# Study Notes: A Minibinder Against a Lactoylglutathione Lyase Family Enzyme

The target is a catechol 2,3-dioxygenase-like lactoylglutathione lyase family enzyme from Actinomycetes.

Target sequence: MPIATLRGVTLDCADPRALARFYRELTGMRLGYDADDFVALTDGSGFDLGFQRVDRYRAPLWPGQDVPQQLHLDLRVEDLDAAEKLALEFGAVRPDHQPGGDRWRVLLDPAGHPFCLVVG

Starting binder sequence: SLVASAEILAQGGNIAVVRRTEEDGTTYLTLGNAMQVIYQALGEDDLEATEENIDKAYEAFMKKAEEAGFKASDEDKAKIREAVRKELEAYQ

The predicted pose of the binder on its target:
């Protein structure tokens, strides 16, 4: 019997409400906690996506290791092009570097964290 | 959705400019990935929110945005400069 379950992931940011809004639009997860310095989204599974305000927040510089990513999310979508279009409208940025070809797509969220859209 | 509409005014060169309109008709601009351009323009050790640094960062971001097709009104320019100032101030 495992002694732990994955409870969530927390992303650092300057504006937790703005970053949470982006992921609400993108995933349909609902607001589970909302304070000035921390917001969490939930989908009812017991897993939360959290957003922690930090002073002097410094966005990653992706690709590269000058300011490395904290980690990245992989989000399953049905269609890479359609999903990218909507994500850009919600506030994502498409970086020029795209190592995934036709298999996956890297975007930056409003806090500059890279994340991948994946099919399959 | 809380946002009634979003219009991508520029996307390219690792940056974006988006005009967002809320349900009550309020509009504002958001700058995608502005800090990458700001780091390149100022350098990591000189990110103080002085007027000189805000001007340099603003000019660098606007160059990227115009290369990506942005056609800024005078009002847009003022909004973008203010957004750049907030980025630098948040870093402090």
């Amino acid at each position: 019997m495992p002694i732990a379950t994955l409870r969530g992931v927390t992303l650092d940011c300057a504006d937790p409400r703005a970053l949470a809004r982006f992921y609400r639009e993108l995933t349909g997860m609902r607001l589970g906690y909302d304070a000035d310095d921390f917001v969490a989204l939930t989908d009812g599974s017991g897993f939360d996506l959290g957003f922690q305000r930090v002073d002097r927040y410094r966005a990653p510089l992706w690709p590269g290791q000058d300011v490395p990513q904290q980690l990245h999310l992989d989000l399953r979508v049905e269609d890479l092009d359609a999903a990218e279009k909507l994500a850009l409208e919600f506030g994502a940025v498409r970086p020029d570097h795209q190592p995934g070809g036709d298999r996956w797509r890297v975007l930056l969220d409003p806090a500059g964290h890279p994340f991948c859209l994946v099919v399959g | 959705s809380l946002v009634a509409s979003a219009e991508i005014l520029a996307q390219g060169g690792n940056i974006a400019v988006v005009r967002r309109t809320e349900e009550d008709g309020t509009t504002y601009l958001t700058l995608g990935n502005a800090m990458q351009v700001i780091y390149q323009a100022l350098g990591e050790d000189d990110l103080e929110a002085t007027e000189e640094n805000i001007d340099k960062a603003y000019e660098a971001f606007m160059k990227k945005a115009e290369e990506a097709g942005f056609k800024a009104s005078d009002e847009d320019k003022a909004k973008i400069r203010e957004a750049v100032r907030k980025e630098l101030e948040a870093y402090q």

Every structure and binding effect described here is a computed estimate, not a measurement, and would need experimental confirmation.

1. What happens when the first candidate changes the binder's glutamine 36 to arginine, on helix 1? Predicted binding is far weaker, so the starting design remains the best design so far. Gln36 rests against the target's Leu61, and the model finds no reliable placement for the arginine version. One possible reason is that a longer, charged side chain is harder to settle beside a greasy leucine.

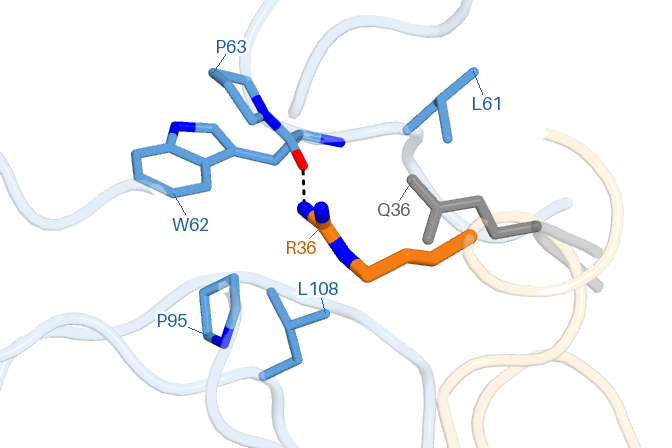
Glutamine 36 to arginine, with the old side chain in gray, the new one in orange and target residues including Leu61 and Trp62 in blue. These views use one predicted model apiece and draw its polar contacts as dashes; the text goes by what most predictions agree on, which may be fewer bonds.

2. How does the starting design respond to glutamine 11 to asparagine, on strand 1 of the binder? The predicted effect is strongly negative, and the mutation is dropped. Gln11's side chain hydrogen-bonds to the backbone of the target's Arg94. Asparagine carries the same amide on a shorter side chain, so it may not reach as well, but no trustworthy pose exists to check this.

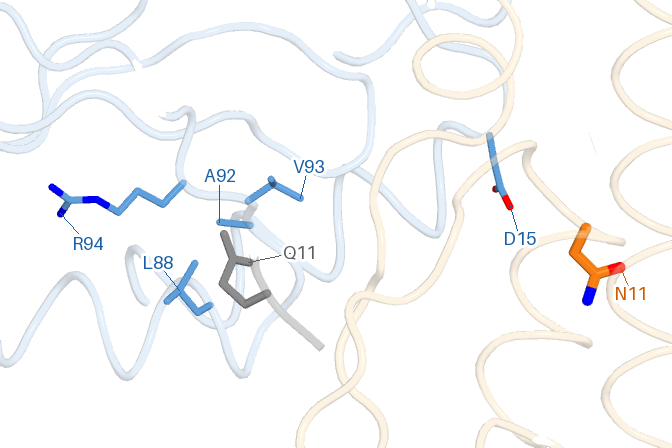
Glutamine 11 to asparagine, laid onto the earlier design's pose, near target residues Val93 and Arg94.

3. Can isoleucine 15 to leucine, on strand 2, be combined with glutamine 36 to arginine? This candidate comes out far behind in the prediction, leaving the best design so far unchanged. Ile15 only grazes the target's Val93, while Gln36 lies against Leu61. Neither new side chain is placed with confidence. Arginine 36 gave a similar result alone, so the pair says little about leucine 15.

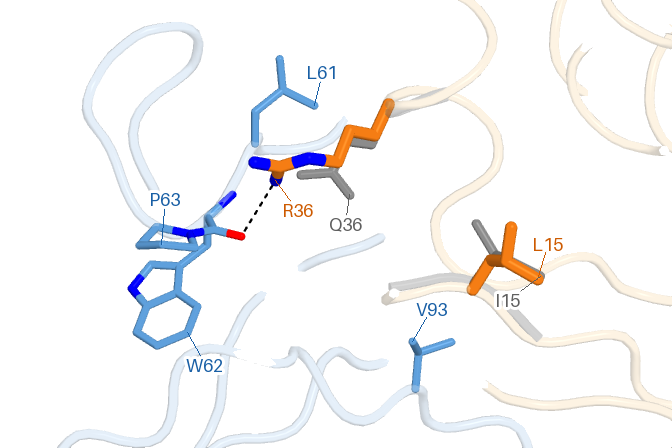
Glutamine 36 to arginine and isoleucine 15 to leucine, near target residues Leu61, Trp62 and Val93.

4. What if glutamine 36 to arginine is joined by tyrosine 91 to tryptophan, on helix 3? Predicted affinity decreases greatly, and neither mutation is kept. Tyr91 makes only light contact with the target's Arg56 and Tyr57, and the model cannot place either replacement dependably. Since arginine 36 also fared badly alone at this stage, the effect of the larger aromatic at 91 stays unknown.

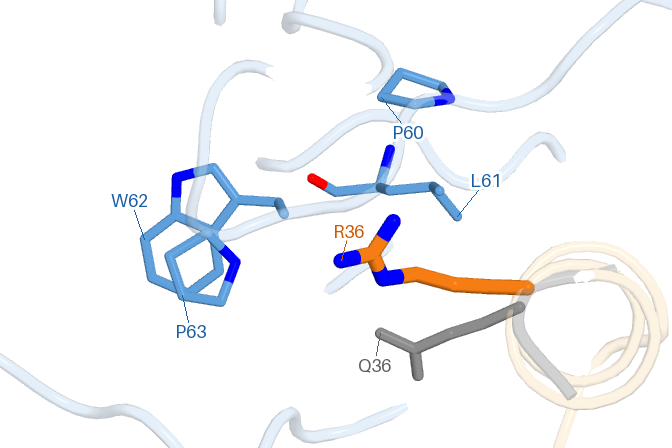
Glutamine 36 to arginine, laid onto the earlier design's pose, near target residues Leu61 and Trp62.

5. Does it matter if glutamate 44, in a binder loop, becomes aspartate? The mutation is predicted to be neutral, and the best design so far keeps its glutamate. Glu44 both lies against the target's Arg58 and forms a salt bridge with it. Aspartate gives up the packing but keeps the salt bridge, which suggests that the negative charge matters more here than the extra length.

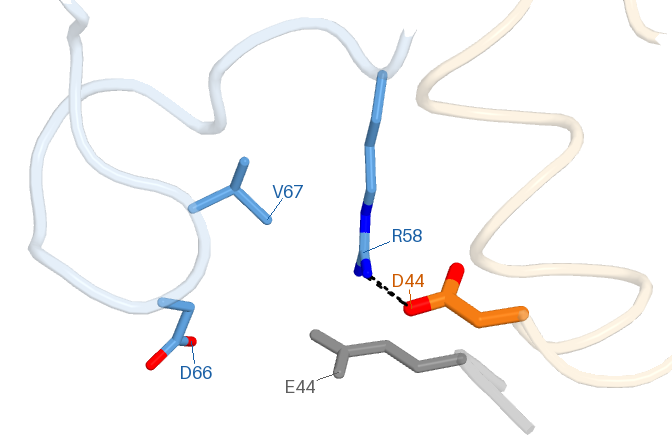
Glutamate 44 to aspartate, near target residues Arg58, Asp66 and Val67.

6. What does glycine 13 to asparagine do, in the loop just before strand 2? Predicted binding is about the same, so the glycine stays. Position 13 has only a glancing contact with the target's Asp96, and asparagine does no more. A polar side chain that finds no new partner would be expected to change little.

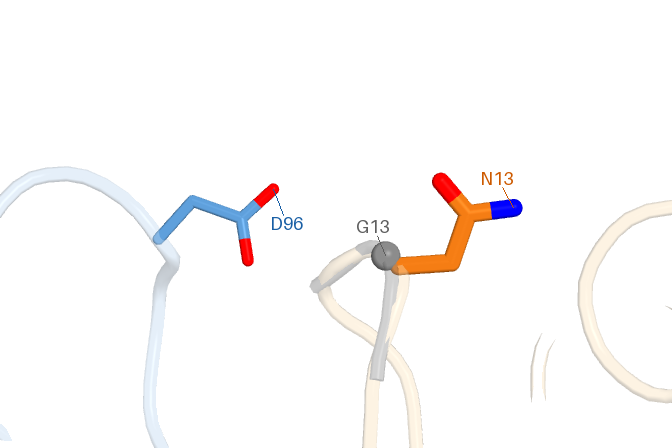
Glycine 13 to asparagine, near target residue Asp96.

7. How does a candidate fare with glycine 32 to tryptophan, on strand 3, plus asparagine 33 to isoleucine, in the loop that follows? It is predicted to be highly deleterious, and both mutations are set aside. Gly32 brushes the target's Val93, while Asn33 packs against Val93 and Leu108. No dependable pose is found for the pair. Tryptophan's bulk in place of glycine may be hard to accommodate, though the two changes cannot be separated.

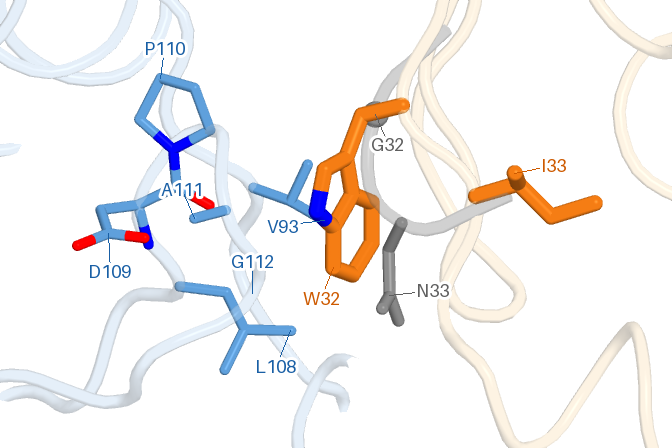
Glycine 32 to tryptophan and asparagine 33 to isoleucine, laid onto the earlier design's pose, near target residues Val93 and Leu108.

8. Can arginine 20, on strand 2, be swapped for tryptophan? Predicted binding is much weaker, and arginine is retained. Its side chain hydrogen-bonds to the backbone of the target's Glu89. Tryptophan is bulky and uncharged, so it is probably a poor stand-in at this polar spot, and the model offers no confident placement for it.

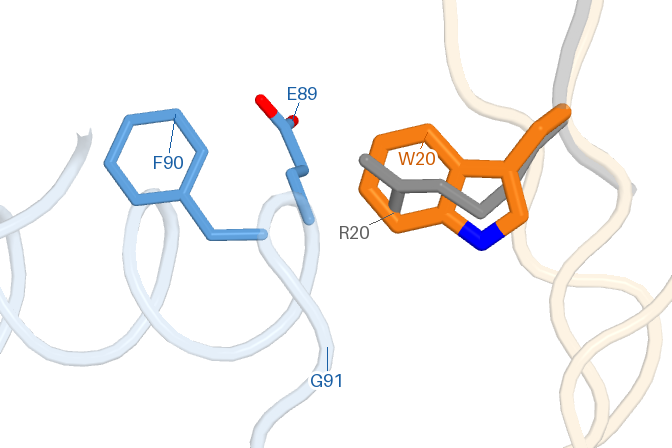
Arginine 20 to tryptophan, laid onto the earlier design's pose, near target residues Glu89, Phe90 and Gly91.

9. What follows from arginine 20 to glutamate together with tyrosine 91 to methionine? The candidate comes out behind in the prediction, so the best design so far is still the starting one. Arg20 holds the backbone of the target's Glu89, and Tyr91 lightly touches Arg56 and Tyr57. The new pose is unreliable. Reversing the charge close to an acidic target residue may be costly, but methionine's share is not isolated.

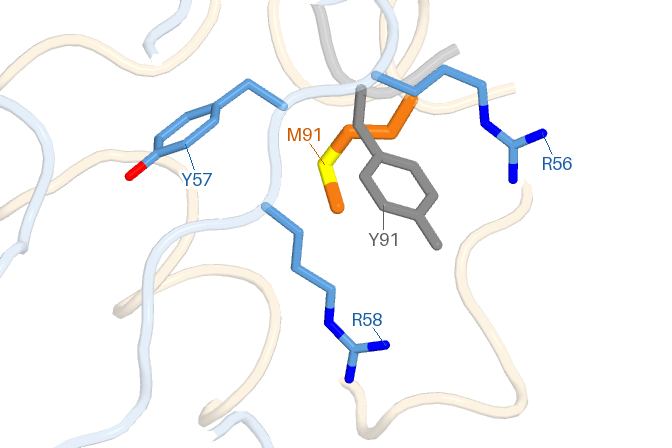
Tyrosine 91 to methionine, laid onto the earlier design's pose, near target residues Arg56, Tyr57 and Arg58.

10. What does threonine 30 to isoleucine do, on strand 3? The predicted effect is positive, and this candidate becomes the best design so far. Thr30 has no steady contact with the target, whereas Ile30 lightly touches Phe90 and Gly91, where an apolar side chain plausibly suits the phenylalanine. Elsewhere, Gln11 gains a hydrogen bond to the backbone of Ala92, and Arg20 trades its bond to Glu89's backbone for a salt bridge with Glu25.

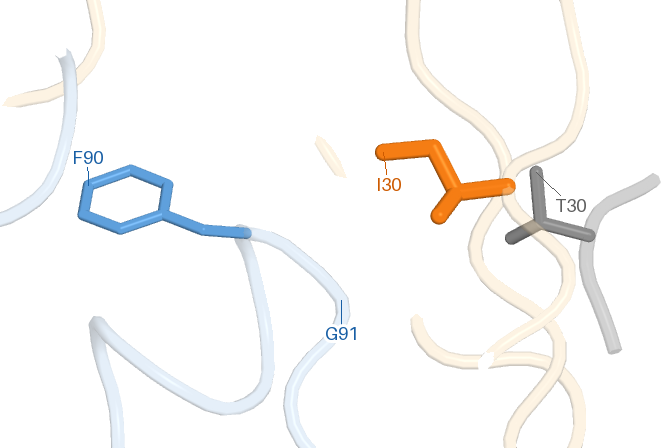
Threonine 30 to isoleucine, near target residues Phe90 and Gly91.

11. With isoleucine 30 carried forward, how does glutamine 36 to arginine behave? Predicted affinity decreases, so glutamine 36 is kept. Locally this looks surprising: Arg36 still packs on the target's Leu61 and adds a side-chain hydrogen bond to the backbone of Trp62. Yet contacts are lost elsewhere, including Gln11's bond to the backbone of Ala92 and Asn33's backbone pairing with Pro110. Those losses may outweigh the local gain.

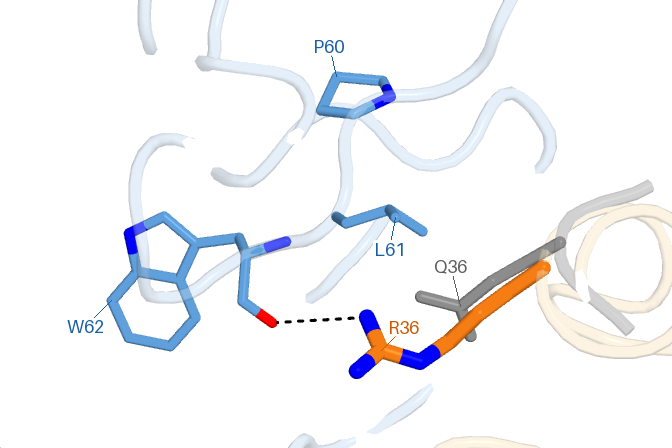
Glutamine 36 to arginine, near target residues Pro60, Leu61 and Trp62.

12. And glutamine 11 to asparagine, now that isoleucine 30 is present? This time it is predicted to be neutral, and the best design so far does not change. Gln11 hydrogen-bonds to the backbones of the target's Ala92 and Arg94 and packs on Val93. The shorter asparagine loses the packing but keeps both hydrogen bonds, which probably accounts for the small effect.

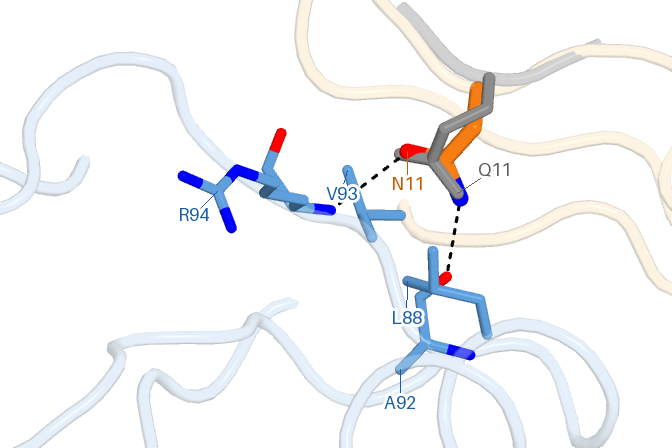
Glutamine 11 to asparagine, near target residues Ala92, Val93 and Arg94.

13. Is isoleucine 15 to leucine harmless when tested alone? Predicted binding is weaker, and isoleucine remains. Both side chains make the same faint contact with the target's Val93, and they match in size and polarity. The contacts therefore do not explain the result.

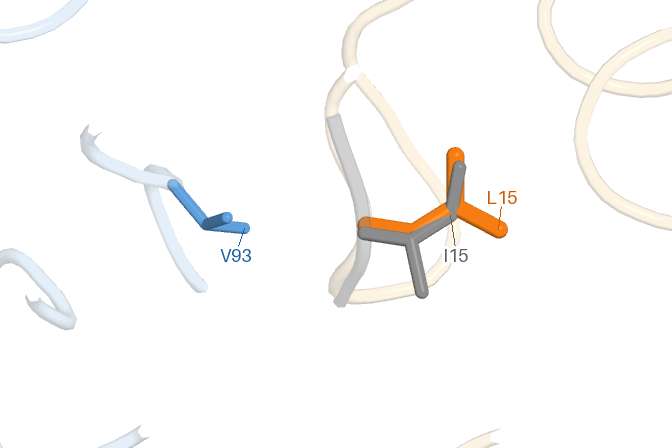
Isoleucine 15 to leucine, near target residue Val93.

14. What if leucine 31 to isoleucine, on strand 3, is paired with tyrosine 91 to methionine? The candidate comes out ahead in the prediction, and both mutations are carried forward. Residue 31 loses a faint touch on the target's Pro110. At 91, tyrosine's packing on Arg56 and Tyr57 gives way to methionine packing on Arg58, with a hydrogen bond from the binder's backbone to that arginine. Uncharged methionine may sit well along arginine's carbon chain, but the pair shares the credit.

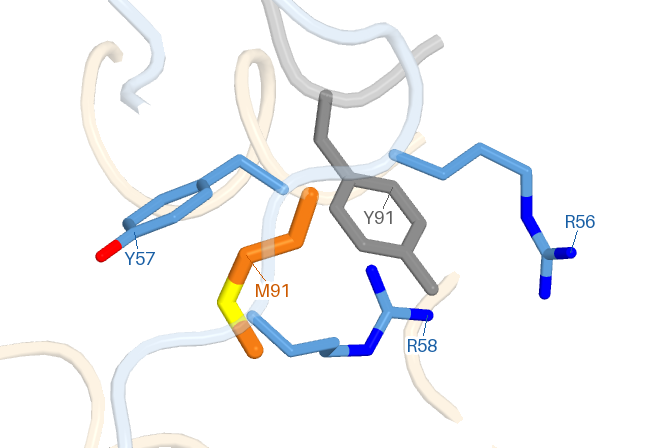
Tyrosine 91 to methionine, near target residues Arg56, Tyr57 and Arg58.

15. How does this improved design take asparagine 14 to histidine, in a loop, with isoleucine 30 to lysine? Predicted binding is far weaker, and both are rejected. Asn14's hydrogen bond to the backbone of the target's Asp96 disappears, and His14 packs on Pro95 instead. Lys30 lies against Gly91, where Ile30 had lightly touched Phe90 as well. Losing a polar contact and placing a charge at an apolar spot could each hurt; the test does not separate them.

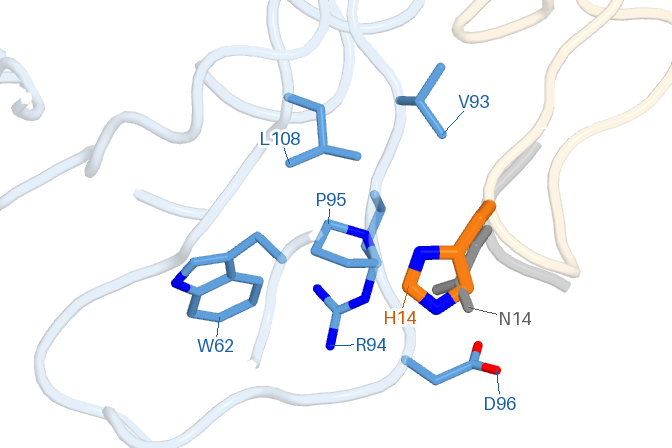
Asparagine 14 to histidine, near target residues Pro95 and Asp96.

16. Does glutamine 36 to arginine behave differently beside isoleucine 31 and methionine 91? It is now predicted to be beneficial, and arginine 36 joins the best design so far. The side chain again packs on the target's Leu61 and hydrogen-bonds to the backbone of Trp62. This time Leu2 also gains packing on Arg24, and Asn14 a hydrogen bond to Asp96's side chain. The surroundings apparently decide whether arginine pays off, though which neighbor matters is unresolved.

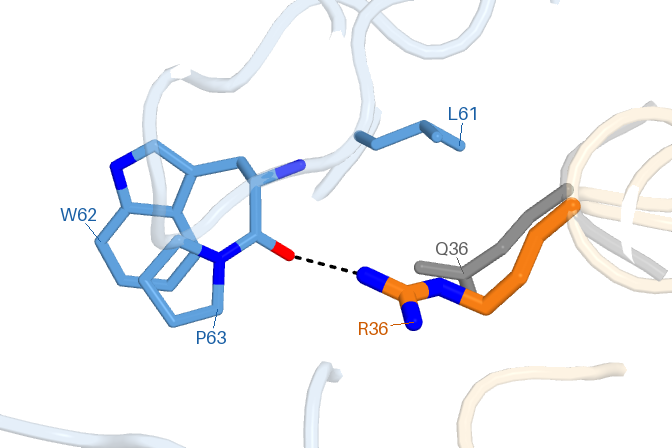
Glutamine 36 to arginine, near target residues Leu61, Trp62 and Pro63.

17. What is the effect of glutamate 22 to lysine, on strand 2, with asparagine 33 to glutamine? The predicted effect is negative, so neither is adopted. Glu22 forms a salt bridge with the target's Arg21; Lys22 has no steady contact. Gln33 keeps the packing on Val93 and Leu108 and adds a hydrogen bond to the backbone of Asp109. The likelier cost is therefore the positive charge facing Arg21, but the mutations were not tried apart.

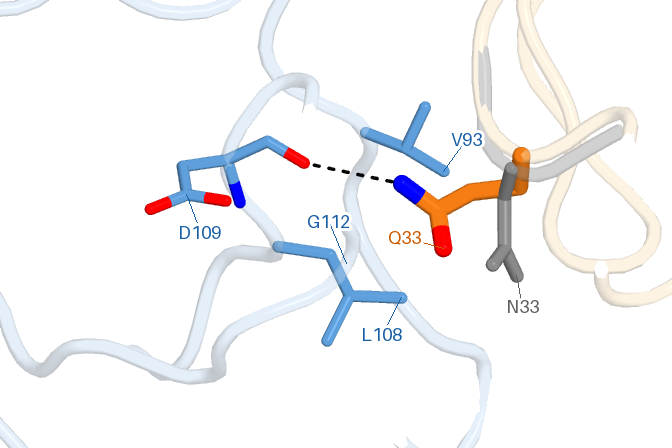
Asparagine 33 to glutamine, near target residues Val93, Leu108 and Asp109.

18. Can lysine replace arginine 20, since both are positively charged? The candidate comes out far behind in the prediction, and arginine stays. Arg20 forms a salt bridge with the target's Glu25 and hydrogen-bonds to the backbone of Phe90. Lysine makes neither contact and remains close to the like-charged Arg21. Positive charge alone seems not to be enough here.

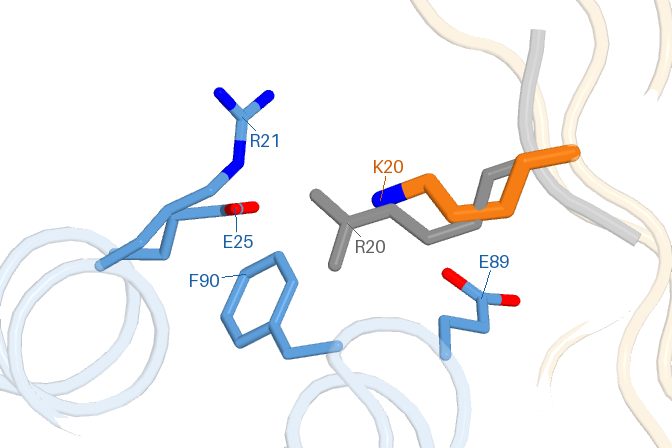
Arginine 20 to lysine, near target residues Arg21, Glu25, Glu89 and Phe90.

The best design overall carries four mutations: threonine 30 to isoleucine, leucine 31 to isoleucine, glutamine 36 to arginine and tyrosine 91 to methionine. Its predicted binding is far stronger than the starting design's.

Final binder sequence: SLVASAEILAQGGNIAVVRRTEEDGTTYLIIGNAMRVIYQALGEDDLEATEENIDKAYEAFMKKAEEAGFKASDEDKAKIREAVRKELEAMQ

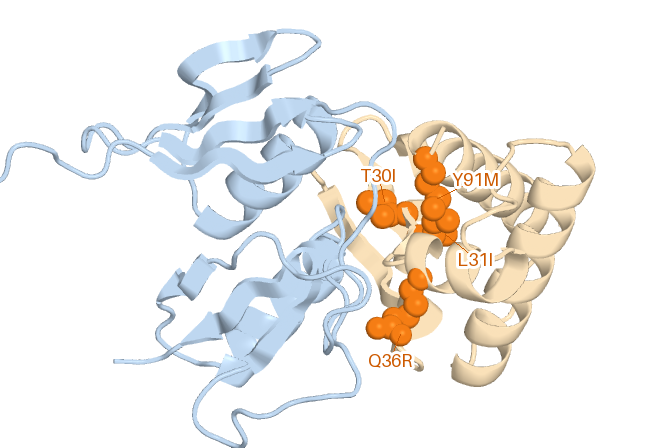
The whole final complex, with the target in pale blue, the binder in pale orange and the side chains that differ from the start as orange spheres.

What does this target want from a binder? The predictions favor matching each patch in kind. Near the target's Arg21 and Glu25, they favor arginine at binder position 20, where tryptophan and lysine both fared much worse, and glutamate at 22, though its replacement was tested only in a pair. Along the target's Val93 to Asp96 stretch, they favor short polar side chains that reach the backbone: Gln11, where asparagine became tolerable once isoleucine 30 was present, and Asn14. An apolar residue suits position 30, beside Phe90. Around Arg58 to Trp62, Tyr39 supplies packing, methionine 91 appears useful alongside isoleucine 31, and arginine 36 helps only in that later setting. An acid at 44 can be glutamate or aspartate.

What is best avoided? The predictions speak against losing arginine 20 and against leucine at 15. With less certainty, because the changes came in pairs, they also caution against a positive charge at 22 or 30 and against bulk at 32. A mutation that fails in one background may deserve another look after its neighbors change.